Researcher: The target is a tissue inhibitor of metalloproteinase from Cryptosporangium, possibly a single domain of it.

Target sequence: MTALALLAASALPAHACDCVPLTPREAAAEASVVFVGTPTQRLGQPDEGSPDPVTYRFSVERVLKGEAGPTLSVSTNNSGDACGVDFRIGDRYEVYALDADGTPFATRCGGTHRIF

Starting minibinder: GRIRRGKNAVLLEVDYRDLKGKRRVVQAQVPLSAKPSAAIAVAKRALIAHVKKYGDKEFFRELAEKLLGLLAEARKIDPDEVKREVKRIRAEL

A model of the two together, with the target as the first chain:
Amino acid sequence: MTALALLAASALPAHACDCVPLTPREAAAEASVVFVGTPTQRLGQPDEGSPDPVTYRFSVERVLKGEAGPTLSVSTNNSGDACGVDFRIGDRYEVYALDADGTPFATRCGGTHRIF
Amino acid sequence: GRIRRGKNAVLLEVDYRDLKGKRRVVQAQVPLSAKPSAAIAVAKRALIAHVKKYGDKEFFRELAEKLLGLLAEARKIDPDEVKREVKRIRAEL
């Protein structure tokens, strides 16, 4: 029996977002809140192509910096082309968000990443 | 353009449509602790990366003026320093 692993390289669409990724140290220092959580609901349906942010409700597992309750709403731009984070409902993330004035805001190069 | 203010950093965002009508977004996140020269350097890196990627010099001046203008507004940087940096970046390209 031979195990041949066929590696399918998926060609992702080119994003029209330009930003310089923060180092992990910069991301931690610059964020207002850092937490581990899972998005449970996507709120709002901006028109395709709209720059307007979309908001995700998160179940908060652990707070690493700042303050958050058991749930937290996080906004991000509507698409990757607008430097938004593509949160997938049910996946677990370490979220780096800016905000002292309202809803925390995450951006593609701001350190946010999927865990597992 | 847009400025999003966090506790420890500001996020500067400029979007525009290129010659083919495609939306482009340039972002720079600038720590509030950065001195003016370091803050400008962060914005310059974003501009340079954009120009290298797309090669469209026609939008460079407008993009640089918008992004550095947002930085000057967010950080209260001297407008004359902003003008000098736009000229320097343009000469570097």

Modeller: All structures and binding outcomes here are predictions from modelled complexes, not measurements.

Researcher: The first trial changes binder G to K at position 6 and V to L at position 25. G6 skims the target near L98; V25 rests on target A82.

Modeller: The predicted effect is strongly negative, and no reliable complex emerges. Either site may lack room for the bigger residue.

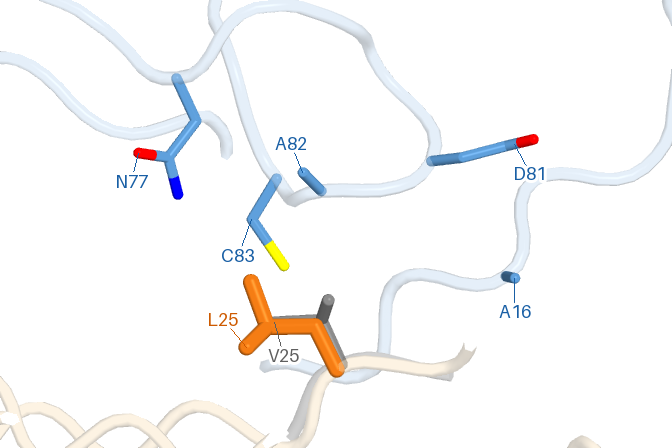
V to L at position 25, overlaid on the earlier pose near target A82 and C83, with the old side chain gray, the new orange and the target blue. Only one of the repeated predictions is pictured each time, with dashes for its possible hydrogen bonds; the text counts only contacts that most of the models share.

Researcher: Next, R to A at position 4 and L to H at position 11? Both strand residues lie against target F105, and L11 also meets target T107.

Modeller: This underperforms badly in silico, with no dependable placement. Shortening one side chain and making the other polar probably strips nonpolar cover from target F105.

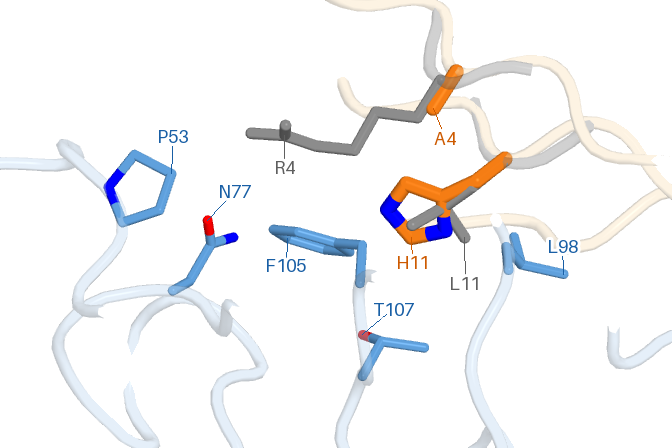
R to A at position 4 and L to H at position 11, overlaid on the earlier pose near target F105 and T107.

Researcher: What about L to F at position 11, with R to I at position 2, which has no stable target contact?

Modeller: It is predicted to bind far worse, again without a trustworthy pose. Hydrophobicity alone may not suffice at 11: a rigid ring could fit poorly where leucine sits.

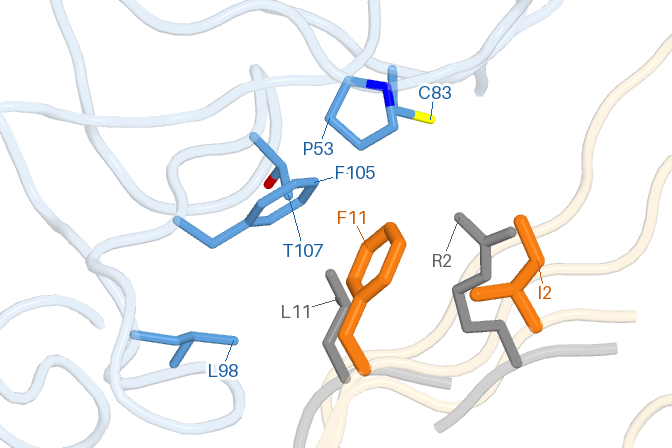
L to F at position 11 and R to I at position 2, with target F105 and T107.

Researcher: On the third strand, take R to F at position 23 and Q to H at position 27. R23 touches target P51; Q27 touches target C83 and hydrogen-bonds to T107.

Modeller: The modelled interface deteriorates. F23 still meets target P51, but H27 trades the bond to target T107 for one to the A82 backbone, perhaps a poor exchange.

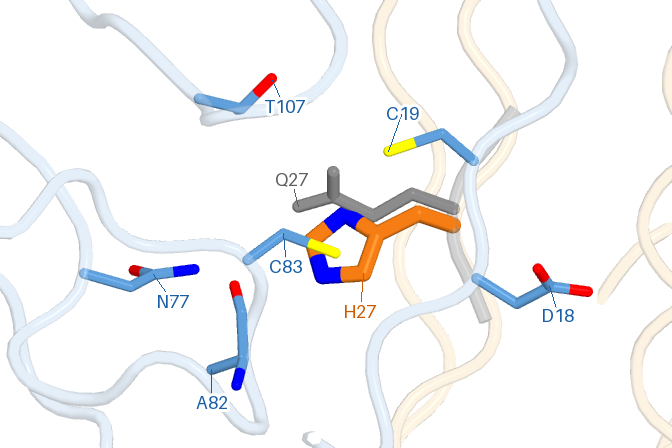
Q to H at position 27, with target A82, C83 and T107.

Researcher: And R to G at position 4 with K to R at position 7? R4 covers target F105, and K7 has a backbone hydrogen bond to target S32.

Modeller: The pair underperforms in silico. Both contacts go, leaving only glancing ones. Glycine cannot cover a ring and may also loosen the strand.

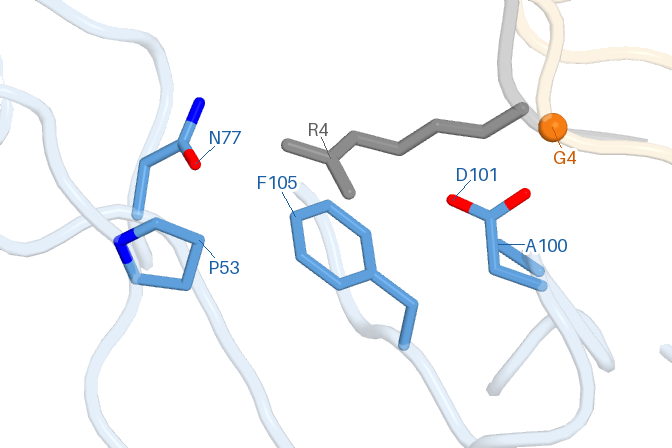
R to G at position 4, with target A100 and F105.

Researcher: Now Q to R at position 29 and Y to L at position 54. Q29 hydrogen-bonds to target E30 and touches L98; helical Y54 brushes target H15, A16 and D18.

Modeller: The predicted effect is negative, and large. R29 gains a salt bridge to target E30, while L54 loses touch and K7 loses its bond. An attractive charge pair guarantees nothing; arginine may be too long here.

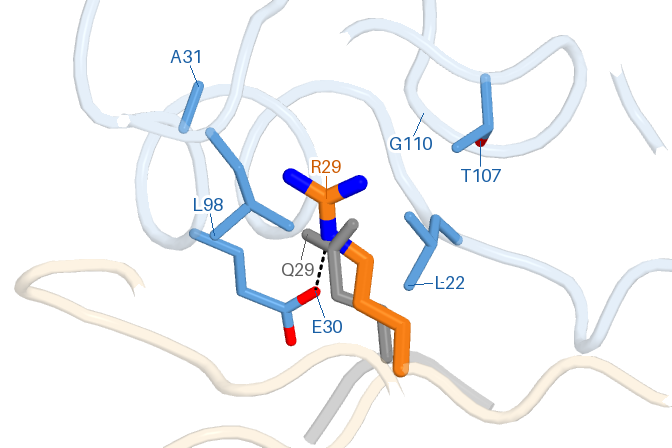
Q to R at position 29, with target E30 and L98.

Researcher: How about N to I at position 8 and D to Y at position 15? Loop residue N8 touches target E30 and hydrogen-bonds to the A31 backbone; D15 grazes target P51.

Modeller: Predicted binding is much worse, with no settled pose. Isoleucine lacks asparagine's hydrogen-bonding amide, a plausible cause, though Y15 could contribute.

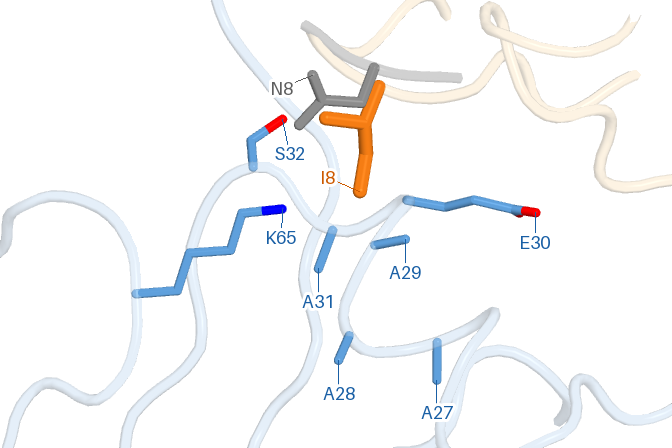
N to I at position 8, overlaid on the earlier pose near target E30 and A31.

Researcher: Then N to D at position 8, with P to L at position 31? P31 also leans on target E30.

Modeller: The modelled interface deteriorates sharply. L31 meets target A29 and E30. D8 forms a salt bridge with target K65 but loses the A31 bond, probably because aspartate cannot donate to a backbone carbonyl.

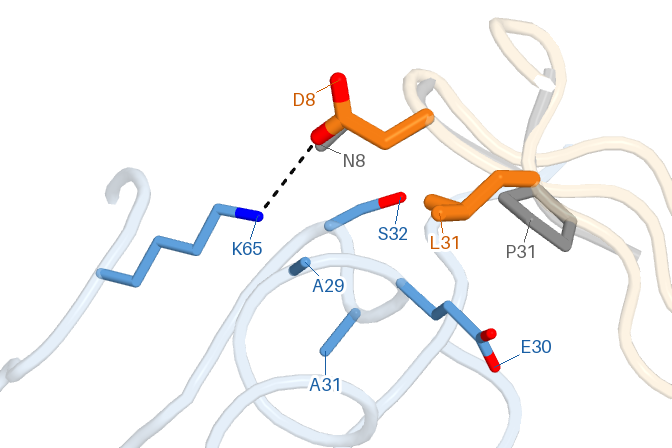
N to D at position 8 and P to L at position 31, with target E30, A31 and K65.

Researcher: Consider G to S at position 6 and R to E at position 45. G6 skirts target L98, and helical R45 just reaches target V20.

Modeller: Predicted binding is about unchanged. S6 settles against target L98 and E45 against target V20. K7 loses its bond to target S32, so that bond appears dispensable.

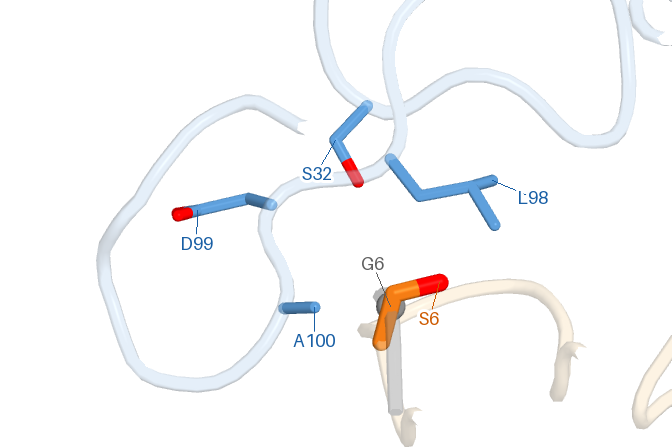
G to S at position 6, with target S32 and L98.

Researcher: P to L at position 31 returns, with A to G at position 46, where the alanine lightly touches target V20.

Modeller: The predicted effect is neutral. L31 again meets target A29 and E30, and G46 stays marginal. Since leucine is tolerated here, D8 was the likelier problem in the earlier pairing.

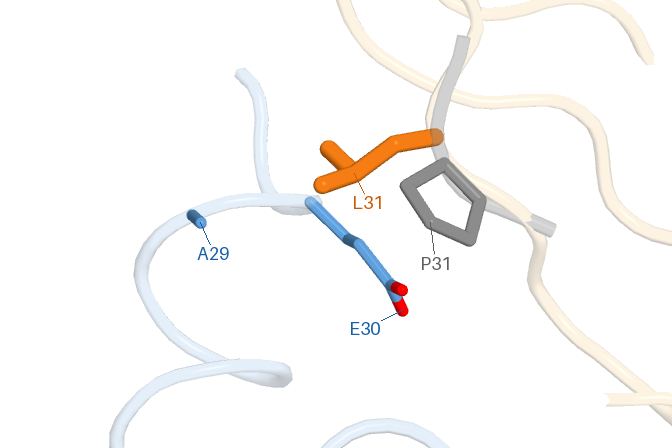
P to L at position 31, with target A29 and E30.

Researcher: What of L to A at position 11 and V to N at position 26? L11 sits on target F105 and T107; V26 has no lasting contact.

Modeller: This is predicted to bind worse. A11 loses both partners, and N26 only grazes target D18. Alanine seems too small, suggesting the site wants a medium aliphatic side chain.

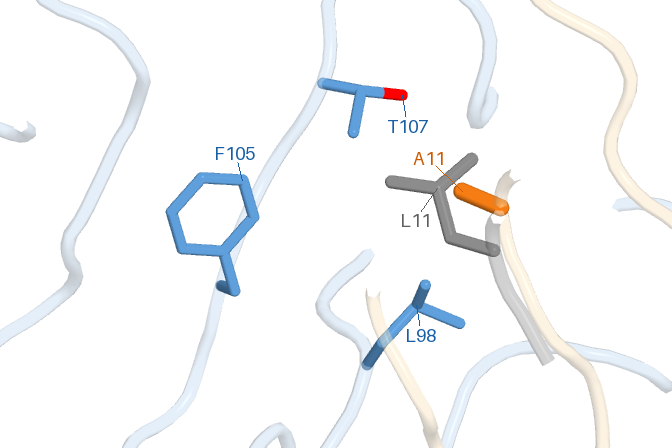
L to A at position 11, with target L98, F105 and T107.

Researcher: Suppose Q to D at position 27 and Q to K at position 29. These glutamines hydrogen-bond to target T107 and E30, respectively.

Modeller: The variant underperforms severely in silico, and its placement is uncertain. Replacing both neutral amides with charges of different reach may disrupt both bonds.

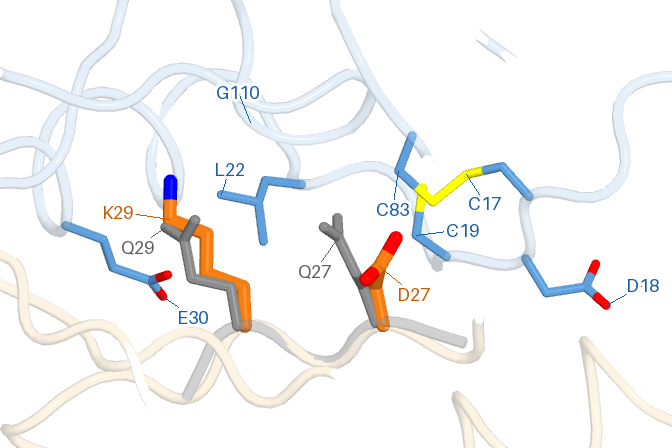
Q to D at position 27 and Q to K at position 29, overlaid on the earlier pose near target E30 and C83.

Researcher: Next come Y to Q at position 54 and E to P at position 58. Y54 brushes target H15, A16 and D18; loop residue E58 has no regular partner.

Modeller: This outperforms the starting design in silico, and both substitutions enter the running best. Q54 remains peripheral and P58 stays clear, so contacts don't explain it. Proline might stiffen the loop.

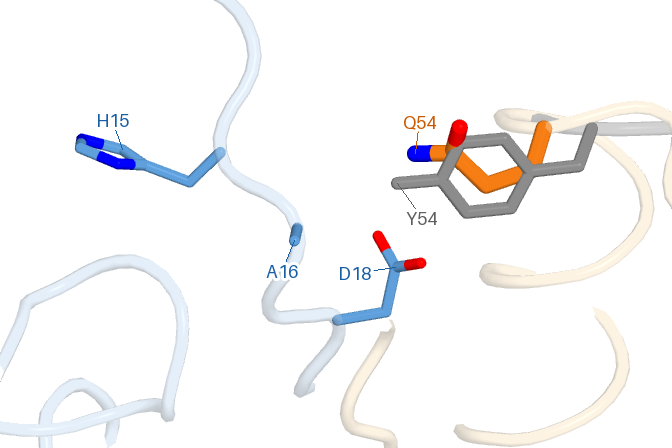
Y to Q at position 54, with target H15, A16 and D18.

Researcher: On that background, R to K at position 24 and K to R at position 53? R24 touches target A16; K53 forms a salt bridge with target D18.

Modeller: The modelled interface holds level, so neither is kept. Both contacts persist, and R53 adds bonds to the target backbone at P13, H15 and C17. Positive charge may be what counts.

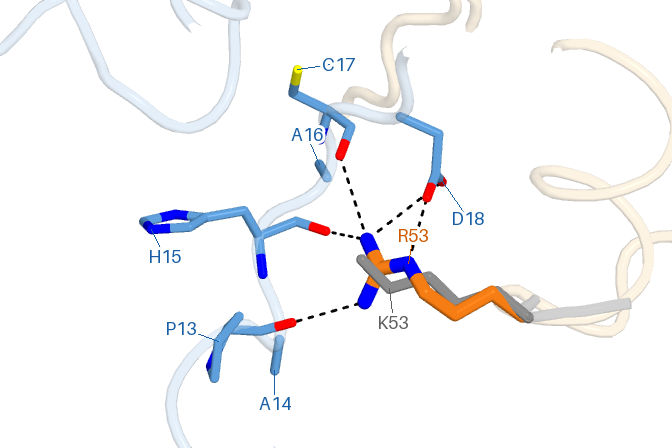
K to R at position 53, with target P13, H15, C17 and D18.

Researcher: And Q to F at position 29, with Q to R at position 54? Q29 bonds to target E30; Q54 skims target H15 and D18.

Modeller: It is predicted to bind far worse than the running best. F29 nestles among target L22, L98 and T107, and R54 pairs with target D18. But the E30 bond disappears and L11 leaves target T107, so the ring may crowd its neighbour.

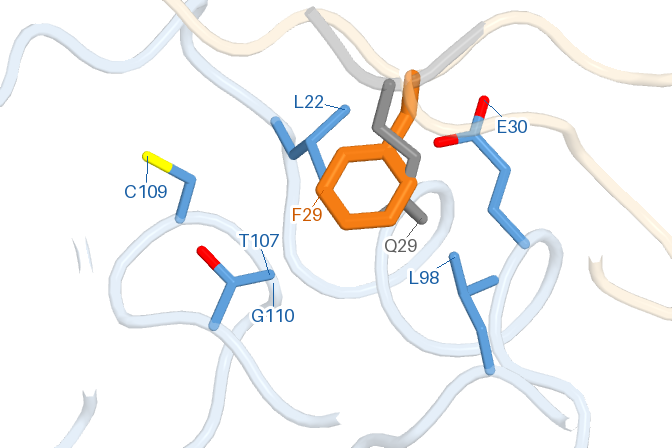
Q to F at position 29, with target L22, E30, L98 and T107.

Researcher: What happens with L to E at position 19 and K to R at position 57? Both are loop residues without sustained target contact.

Modeller: The predicted effect is positive, and both join the running best. Neither new residue engages the target steadily, so any benefit is presumably indirect, perhaps through the binder's own loops.

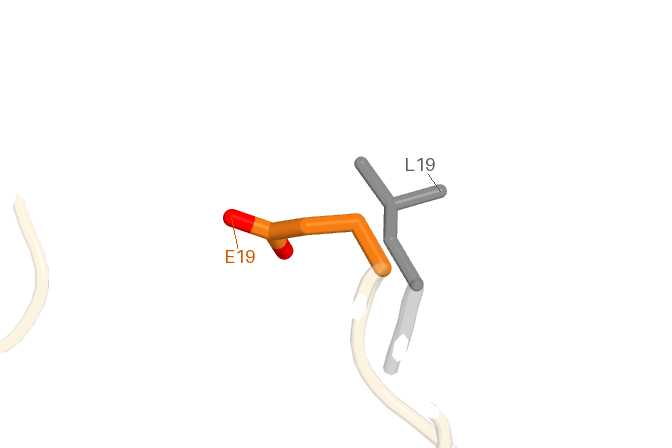
L to E at position 19, with no target residue close enough to draw.

Researcher: Now R to Y at position 2 and H to Y at position 50. R2 grazes target P51 and P53; helical H50 rests on target D18 and hydrogen-bonds to it.

Modeller: Against the running best, it underperforms in silico. Y2 loses contact and Y50 scarcely reaches target D18. Tyrosine is probably too long to reproduce histidine's bond.

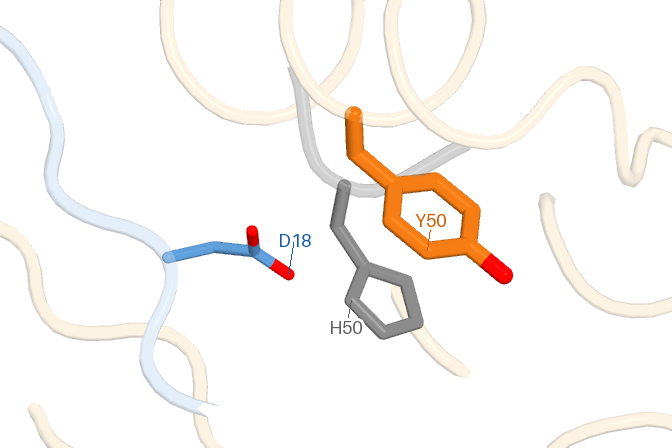
H to Y at position 50, with target D18.

Researcher: How do N to R at position 8 and V to R at position 26 fare? N8 bonds to the target's A31 backbone; V26 just touches target D18.

Modeller: The modelled interface deteriorates greatly. R8 loses that bond and approaches target K65, a like charge. R26 presses on target D18, possibly displacing H50, which loses its hold there.

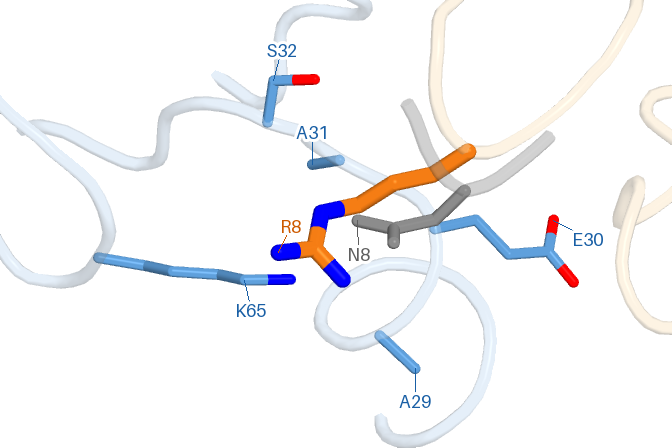
N to R at position 8, with target E30, A31 and K65.

Researcher: And R to I at position 23 with Q to M at position 27? R23 touches target P51; Q27 bonds to target T107 and pairs backbones with target D18.

Modeller: The predicted effect is negative. I23 leaves target P51. M27 keeps the backbone pairing and contacts target C83, T107 and C109, but loses the side-chain bond. As with histidine, that loss may matter.

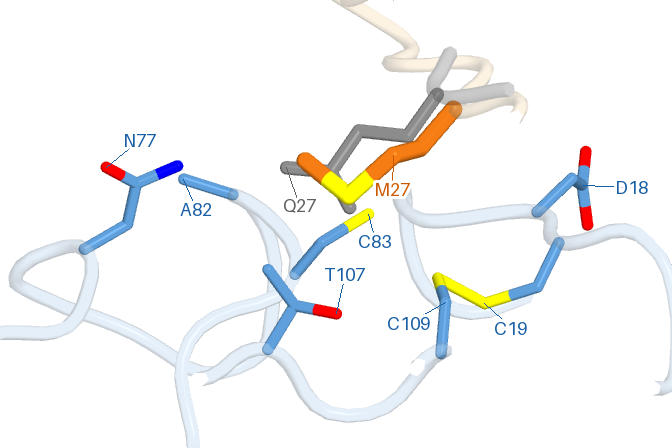
Q to M at position 27, with target D18, C83, T107 and C109.

Researcher: Which design is best overall, and what does this target want?

Modeller: It carries E19, Q54, R57 and P58, and is predicted to bind better than the start: GRIRRGKNAVLLEVDYRDEKGKRRVVQAQVPLSAKPSAAIAVAKRALIAHVKKQGDRPFFRELAEKLLGLLAEARKIDPDEVKREVKRIRAEL

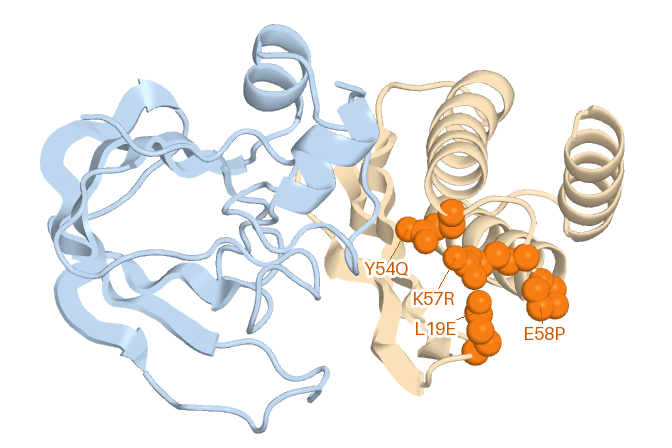
The final complex, with the target pale blue, the binder pale orange and side chains that differ from the start as orange spheres.

Modeller: Substitutions came in pairs, so individual preferences are inferences. The predictions favor a binder strand whose V25 and Q27 pair with the target backbone around A16 and D18. They favor neutral amides at binder positions 8, 27 and 29, bonding to target A31, T107 and E30. Target F105 suits leucine at 11 and arginine's long chain at 4, while target D18 suits histidine at 50 and a positive residue at 53.

Avoid charging or enlarging those amides, resizing L11, shortening R4 or crowding target D18. Extra salt bridges did not ensure better predicted binding; the gains came from changes at or beyond the interface's edge, with its core preserved.